Researcher: The target is a Polynucleobacter protein annotated as "TLP18.3, Psb32 and MOLO-1 founding protein of phosphatase", possibly a single domain of it: MLNVSRLFKHLFATSRQTKKYFSTLSLQQIESAIARSEIGHSGQIQVVIETSLSPYALFHHQSPRERAIEVFSLQKIWDTEHNNGVLIYLLMADQAIEIIADRGIHQLVGDGFWQTTCSKIEKQLRNGAFQEGVLAGIHEIDQILREFYPSKLITPNELSDQPVII

The starting binder is an antibody Fv: VH: EVKLQESGPSLVKPSQTLSLTCSVTGDSIGKARGSWIRQFPGNRLEYMGFVNYRGNTYYNPSLKSRISITRDTSKNQYYLDLNSVTTEDTAVYYCANFMDEYWGQGTTVTVSS VL: DIELTQSPATLSVTPGNSVSISCRASQSLLNDLGVNLLFWYQQKSHESPRLLIKYAFLLESGIPSRFSGSGSGTDFTLSINSVETEDLAVYFCQQNLQLPYTFGGGTKLEIK

Modelled complex:
Amino acid sequence: MLNVSRLFKHLFATSRQTKKYFSTLSLQQIESAIARSEIGHSGQIQVVIETSLSPYALFHHQSPRERAIEVFSLQKIWDTEHNNGVLIYLLMADQAIEIIADRGIHQLVGDGFWQTTCSKIEKQLRNGAFQEGVLAGIHEIDQILREFYPSKLITPNELSDQPVII
Amino acid sequence: EVKLQESGPSLVKPSQTLSLTCSVTGDSIGKARGSWIRQFPGNRLEYMGFVNYRGNTYYNPSLKSRISITRDTSKNQYYLDLNSVTTEDTAVYYCANFMDEYWGQGTTVTVSS
Amino acid sequence: DIELTQSPATLSVTPGNSVSISCRASQSLLNDLGVNLLFWYQQKSHESPRLLIKYAFLLESGIPSRFSGSGSGTDFTLSINSVETEDLAVYFCQQNLQLPYTFGGGTKLEIK
Repeated sequence: MLNVSRLFKHLFATSRQTKKYFSTLSLQQIESAIARSEIGHSGQIQVVIETSLSPYALFHHQSPRERAIEVFSLQKIWDTEHNNGVLIYLLMADQAIEIIADRGIHQLVGDGFWQTTCSKIEKQLRNGAFQEGVLAGIHEIDQILREFYPSKLITPNELSDQPVII
Repeated sequence: EVKLQESGPSLVKPSQTLSLTCSVTGDSIGKARGSWIRQFPGNRLEYMGFVNYRGNTYYNPSLKSRISITRDTSKNQYYLDLNSVTTEDTAVYYCANFMDEYWGQGTTVTVSS
Repeated sequence: DIELTQSPATLSVTPGNSVSISCRASQSLLNDLGVNLLFWYQQKSHESPRLLIKYAFLLESGIPSRFSGSGSGTDFTLSINSVETEDLAVYFCQQNLQLPYTFGGGTKLEIK
């Protein structure tokens, strides 16, 4: 059954609204945060921001998490030398944030940790705190990666630090 | 649901070692650091230190030669030892886990002769 | 050590009114990732501290939306909109930027 309210949110979501919250300056600050974080650990972080889902995805009731998993695969985050990629995915129309990590990282923090972190940030997205939410997410990931995957050597940057808007 | 419970003596004599145990249920301590915080009479809070999952420690310089924080993952416990206590160490002692999001209920320790 | 100065030390309020509690840090709490490492705790009588807000703004799970946090750098505010009687507590700010982590002196909220 298609959710009519969700359909309207996605139909009326615009890339202009996305750019309002994620200006060139905001994207540069997010890129800088990723680059600074990666100095201290061997993990790789990518941020993807999507305005809305396709009508096909909405008809099939694709959740923000299901889409994040699909994006994780499409961005080939698995294709890092040490299987240490982490995706932060933001779906603007649903005001949803998801964190998808390689299995090893996921197992270290437990099944509910990412969901709890995402839920806290999502509550604040309703107040327009989108950049702050993404930066908080990067910080949470940074703390985990520094604790479990500290860098003893300079690690090649295998994923782009630049946020991707799709 | 993560729960932390402090245990140990409630009365310790000056110059002795205060030893406390923090028992964690509901999740493994292998995921996060274990911290100790104390609250003096009059509400002042002091961060004492932590041990992380790899066994690395940090100790507040105010306590540096007196404090030891350890962990035992097989028992799912953290430990605090504070040597050479004085009456100024009278406080409520808390353990905390998972980036200090989960606190125990605290245990009152009085240092008195 | 980073000093945190809270004001006021005590605050009395009638239920339904709003209050603000200030925390001032001796140096900026903004880290190099753009996150303010300032935390707010609530401690009710005979209870342990309870985390309310992370990173100056991020409300913890299960905390009522009448609580909010704001500020950046050195100046931070905890706001309680439409105070309820259950909000009787001491409130502490804490910084997590630099070891040793430090706490503010506390603000006692009294309900008239």

Numbering runs sequentially along each chain, without an antibody scheme. Where does the Fv sit?

Modeller: The structures and binding outcomes here are all computed predictions, not measurements. The light chain covers a helical face around target Arg36, Lys120, His139 and Glu140. The heavy chain reaches target Gln143, Glu147 and Phe148, and heavy Glu101 forms a salt bridge with target Lys120. This design is our initial baseline.

Researcher: How does heavy Tyr53Arg compare with it?

Modeller: It probably underperforms by a wide margin. Heavy Tyr53, in CDR-H2, lies against target Glu147 and Phe148 and hydrogen bonds to the Glu147 backbone. With arginine, the Fv has no reliable placement. I infer that a flexible cation is a poor substitute for the ring, even beside an acidic residue.

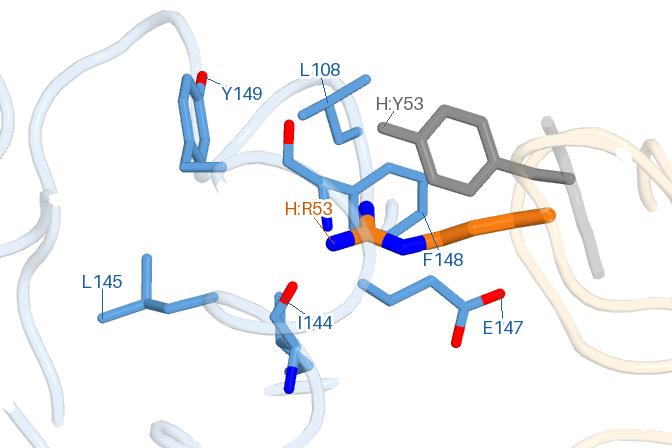
Heavy Tyr53Arg laid onto the baseline pose, with the old side chain gray, the new one orange, and target residues including Glu147 and Phe148 blue. Only one of the repeated predictions is pictured each time, with dashes for its possible hydrogen bonds; a bond that most other predictions lack is treated as absent in the text.

Researcher: Before I order heavy Asn52Asp, does it hurt binding?

Modeller: Yes, predicted binding suffers. This CDR-H2 asparagine only grazes target Glu147, and aspartate makes no lasting contact. Repulsion between the two carboxylates is a plausible cause.

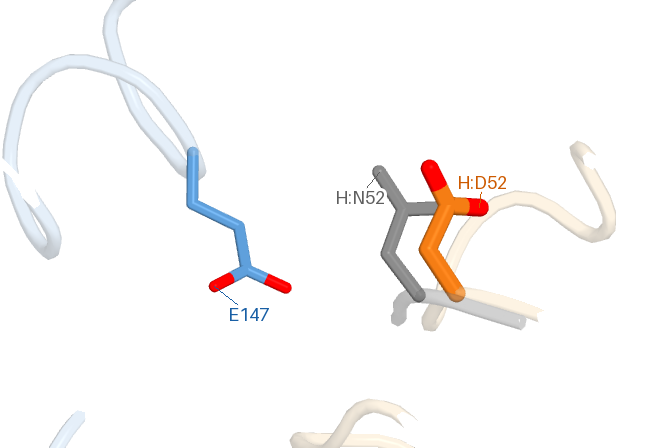
Heavy Asn52Asp with target Glu147.

Researcher: Is binding impaired by heavy Ala32Leu?

Modeller: Not at all; it's predicted to be enhanced, and this becomes the baseline. The CDR-H1 alanine has no consistent contact, whereas leucine reaches target Phe148. Heavy Ile29 also gains contact with target Phe113, and heavy Phe98 with target Gln143. The benefit may come from burying more nonpolar surface across this patch.

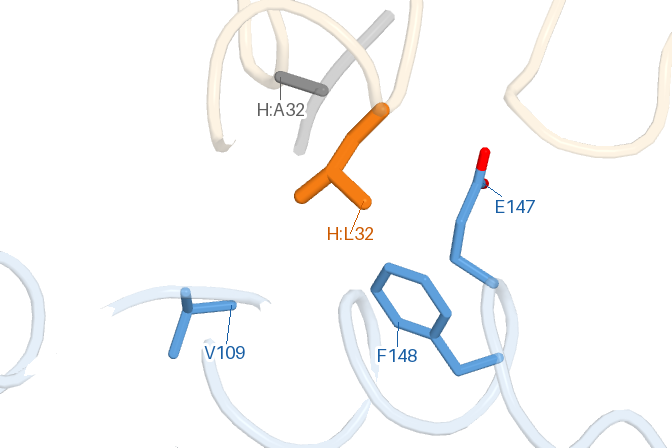
Heavy Ala32Leu with target Val109, Glu147 and Phe148.

Researcher: Evaluate heavy Arg33Val against the baseline.

Modeller: It probably falls far short. Either residue at this CDR-H1 position only brushes target Glu147, but the neighbours suffer. Heavy Ile29 loses target Phe113, heavy Leu32 loses target Phe148, and heavy Tyr53 loses its backbone hydrogen bond to target Glu147. Light Phe57 picks up target Ala129, apparently too little to compensate. The arginine may help seat the surrounding loops.

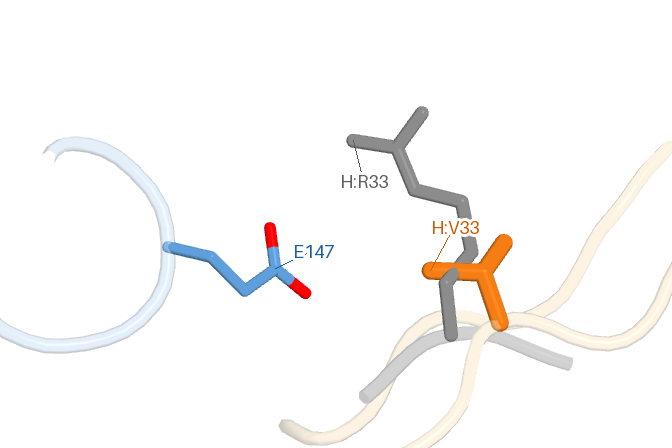
Heavy Arg33Val with target Glu147.

Researcher: Would heavy Glu101Trp hurt binding if I ordered it?

Modeller: Yes, binding is expected to suffer badly. In the current baseline, this CDR-H3 glutamate sits near the like charge of target Glu140. Tryptophan removes that charge, yet no dependable complex emerges. Its large ring may not suit this charged area.

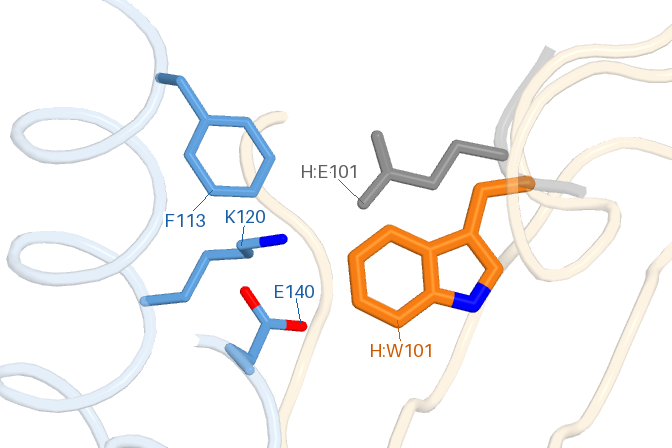
Heavy Glu101Trp laid onto the baseline pose, with target Phe113, Lys120 and Glu140.

Researcher: Does heavy Glu101Asp impair binding?

Modeller: Yes, severely, in the prediction. Aspartate keeps the charge and is only one methylene shorter, but the docking again becomes uncertain. Glutamate's reach may matter as well as its charge, though its proximity to target Glu140 doesn't explain the preference.

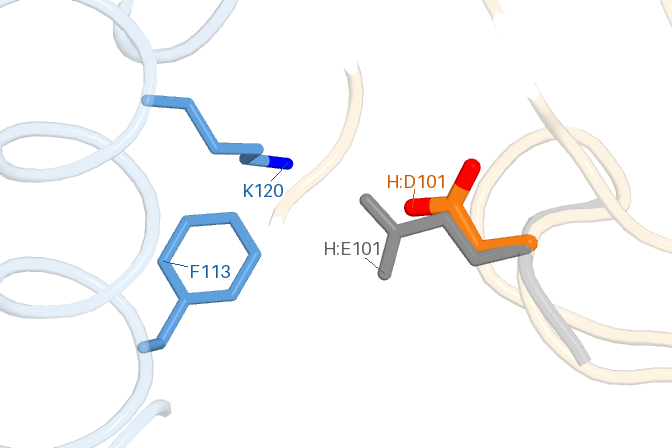
Heavy Glu101Asp laid onto the baseline pose, with target Phe113 and Lys120.

Researcher: How does a variant with heavy Asp27Glu and Tyr53Met plus light Leu58Lys and Leu59Tyr compare?

Modeller: It probably does far worse, and its position on the target is unresolved. In the baseline, heavy Asp27 in CDR-H1 has no stable contact, and light Leu59 in CDR-L2 only skims the target. The other changes look riskier: methionine removes the ring beside target Phe148, and lysine puts a positive charge where light Leu58 rests on target Lys120 and Ile121. No single change can be blamed, however.

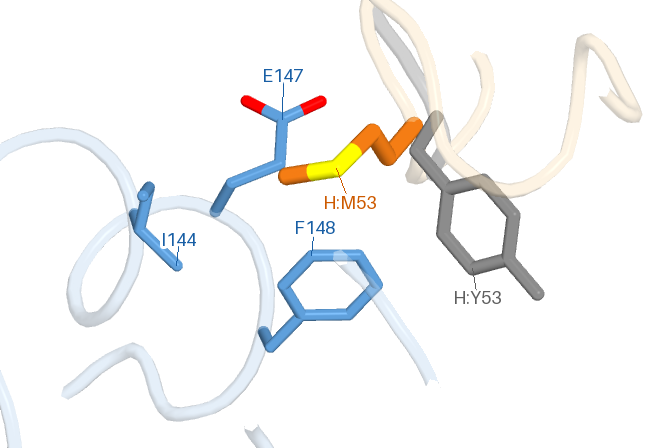
Heavy Tyr53Met laid onto the baseline pose, with target Ile144, Glu147 and Phe148.

Researcher: Before I order heavy Tyr53Phe with light Asp32Ser, Leu33Ile and Leu59Gln, does that set hurt binding?

Modeller: Yes, predicted binding drops sharply, with no convincing arrangement of the complex. Phenylalanine lacks the hydroxyl that likely bonds to the backbone of target Glu147. In CDR-L1, light Asp32 ordinarily leans on target Arg36, while light Leu33 nestles among target Ala33, Arg36, Ser37, His139 and Asp142. Light Leu59 is peripheral. Both ends of the interface change together, so the effects can't be separated.

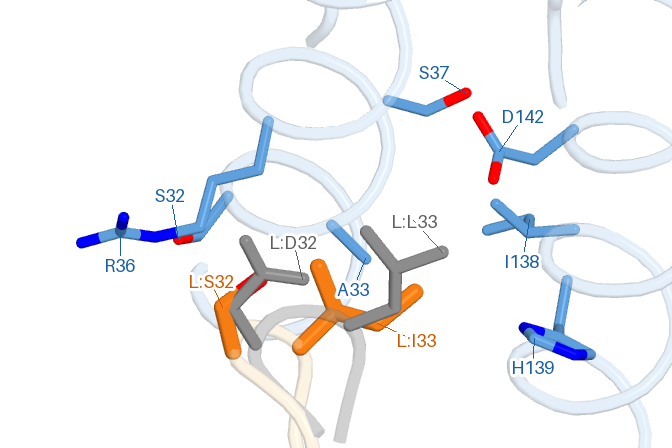
Light Leu33Ile and Asp32Ser laid onto the baseline pose, with target residues including Ala33, Arg36, Ser37 and His139.

Researcher: Is binding impaired by heavy Gly34Arg?

Modeller: No, modelled binding is enhanced, and the change joins heavy Leu32 in the baseline. Neither glycine nor arginine holds a target contact from this CDR-H1 position. Next door, though, heavy Arg33 gains a hydrogen bond to target Gln143 and a backbone hydrogen bond to target Glu147. Replacing a flexible glycine may favor a loop shape that presents its neighbour better.

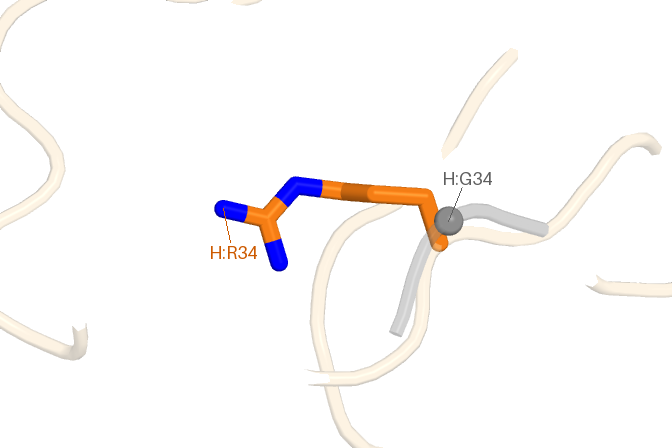
Heavy Gly34Arg, with no target residue near enough to draw.

Researcher: Evaluate the reversal, heavy Leu32Ala, on this baseline.

Modeller: It probably underperforms heavily. Heavy Leu32 now touches both target Glu147 and Phe148, and trimming it to a methyl group leaves the Fv without a settled position. With the surrounding loops as they stand, that packing appears important.

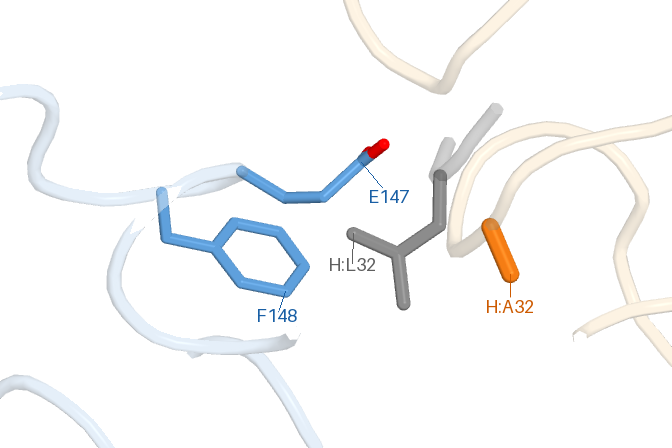
Heavy Leu32Ala with target Glu147 and Phe148.

Researcher: If light Leu33Ile goes on the order sheet alone, does it hurt binding?

Modeller: No, it's predicted to be essentially neutral, and the baseline keeps leucine. Isoleucine retains target Ala33, Ser37, His139 and Asp142, trading Arg36 for Ile138. Elsewhere, heavy Arg33 loses its hydrogen bond to target Gln143. The pocket seems to accept either aliphatic shape, so this change alone is unlikely to explain the earlier combined loss.

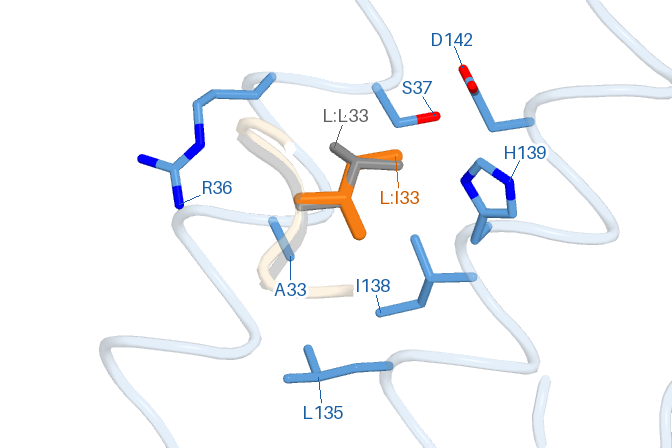
Light Leu33Ile with target residues including Ala33, Arg36, Ile138 and His139.

Researcher: Is binding impaired by heavy Ser28Gly, Leu32Ala and Arg54Ala together with light Leu59Ile?

Modeller: Not at all; it's predicted to improve, and all four enter the baseline. Heavy Ala32 now contacts target Glu147 and Phe148 just as leucine does, and heavy Ile29 gains Phe148. Heavy Gly28 grazes target Val109 as well as Leu108, which serine also brushes. Heavy Ala54, in CDR-H2, gives up arginine's contact with target Pro150, while light Ile59 stays marginal near target Lys120 and Gln124. Heavy Arg33 loses its bond to target Gln143.

Since heavy Leu32Ala is so costly alone, its effect depends on its companions. They may let CDR-H1 settle differently around target Phe148, but none can take individual credit.

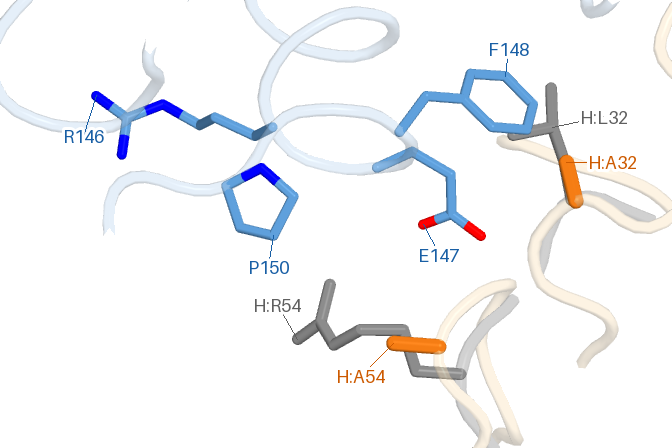
Heavy Leu32Ala and Arg54Ala with target Arg146, Glu147, Phe148 and Pro150.

Researcher: How does heavy Ile29Leu with light Leu33Asp, Tyr55Asp and Phe57Leu compare with that baseline?

Modeller: It probably performs far worse, and no trustworthy docking remains. Heavy Ile29 normally fits among target Val109, Phe113, Ile144 and Phe148. In CDR-L2, light Tyr55 covers target Ala136, His139 and Glu140, hydrogen bonding to the last, and light Phe57 meets target Gln124, Glu132 and Ala136. The new aspartates would replace packing with negative charge near target Asp142 and Glu140. That is a plausible liability, although the two new leucines could also contribute.

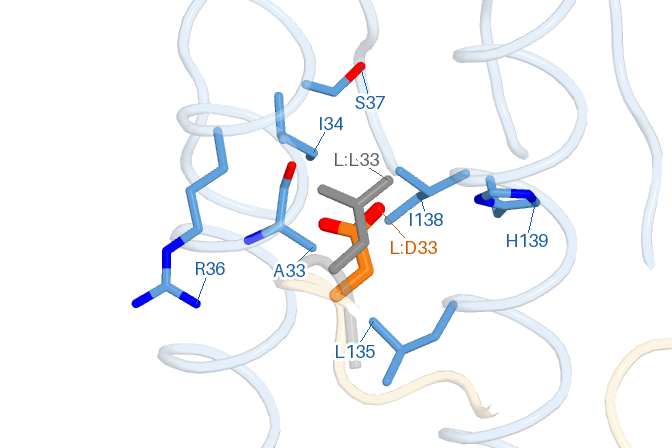
Light Leu33Asp laid onto the baseline pose, with target residues including Ala33, Arg36, Ser37 and His139.

Researcher: Before I order light Leu33Tyr, does it hurt binding?

Modeller: Yes, binding is expected to suffer greatly. Leucine fits between the target helix carrying Ala33 and Ser37 and the one carrying His139 and Asp142. With tyrosine, the Fv can't be placed reliably. Given that isoleucine is tolerated, the ring is probably too bulky.

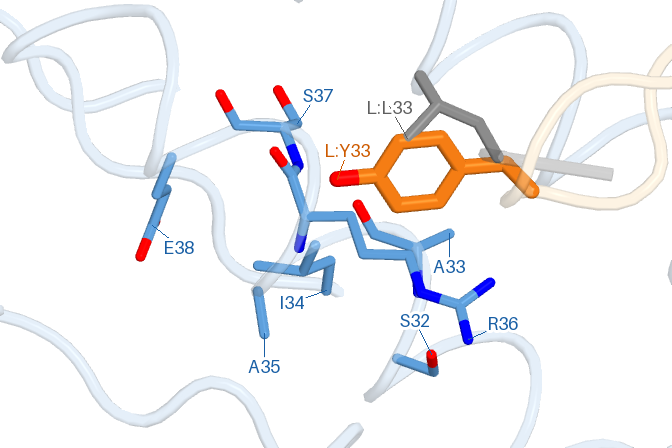
Light Leu33Tyr laid onto the baseline pose, with target residues including Ala33, Arg36 and Ser37.

Researcher: Is binding impaired when light Leu33Tyr comes with light Asp32Leu, Leu58Phe and Ile59Val?

Modeller: Yes, it's predicted to be strongly impaired, again without a well-defined complex. In the baseline, light Asp32 has packing and a backbone hydrogen bond with target Arg36, light Leu58 lies on target Lys120 and Ile121, and light Ile59 hardly engages. The tyrosine could account for the loss by itself, and the other changes don't rescue it.

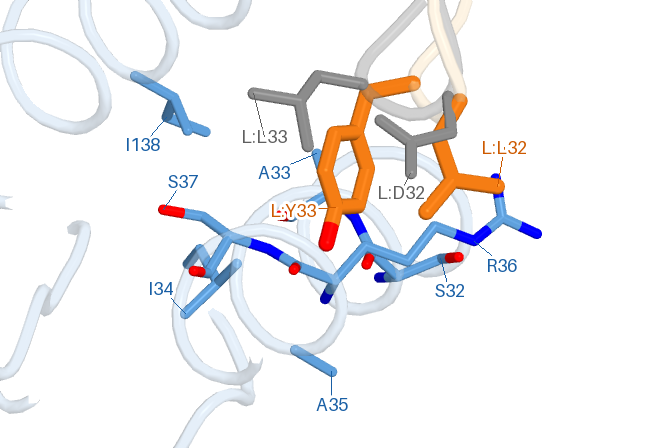
Light Leu33Tyr and Asp32Leu laid onto the baseline pose, with target residues including Ala33, Arg36, Ser37 and Ile138.

Researcher: Which design comes out best overall?

Modeller: The one carrying heavy Ser28Gly, Gly34Arg and Arg54Ala plus light Leu59Ile, with heavy position 32 back at alanine. It is predicted to bind far better than the start, with a confidently modelled interface.

Its sequence is: VH: EVKLQESGPSLVKPSQTLSLTCSVTGDGIGKARRSWIRQFPGNRLEYMGFVNYAGNTYYNPSLKSRISITRDTSKNQYYLDLNSVTTEDTAVYYCANFMDEYWGQGTTVTVSS VL: DIELTQSPATLSVTPGNSVSISCRASQSLLNDLGVNLLFWYQQKSHESPRLLIKYAFLIESGIPSRFSGSGSGTDFTLSINSVETEDLAVYFCQQNLQLPYTFGGGTKLEIK

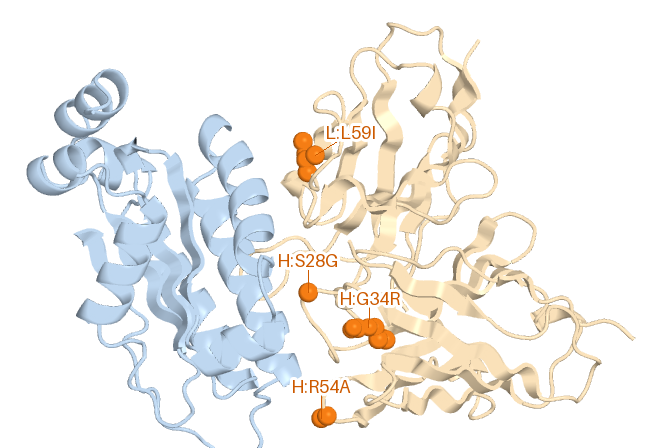
The whole final complex, with the target pale blue, the binder pale orange and side chains that differ from the start as orange spheres.

Researcher: What does this target want from a binder?

Modeller: On the heavy chain, the predictions favor nonpolar packing around target Phe148 from Ile29, position 32 and Tyr53, with Tyr53 and Arg33 also bonding to target Glu147. Whether heavy position 32 does well with leucine or alanine depends on the accompanying changes. Arginine is favored over glycine at heavy 34, apparently indirectly, and glutamate is worth keeping at heavy 101.

On the light chain, they favor leucine or isoleucine at 33. The best design also keeps aromatic Tyr55 and Phe57 over target Ala136, nonpolar Leu58 against target Ile121, and salt bridges from light Lys54 to target Glu140 and light Glu60 to target Lys120, though no variant tests these singly.

The predictions argue against tyrosine at light 33, aspartate at heavy 52, arginine at heavy 53, valine at heavy 33, and tryptophan or aspartate at heavy 101.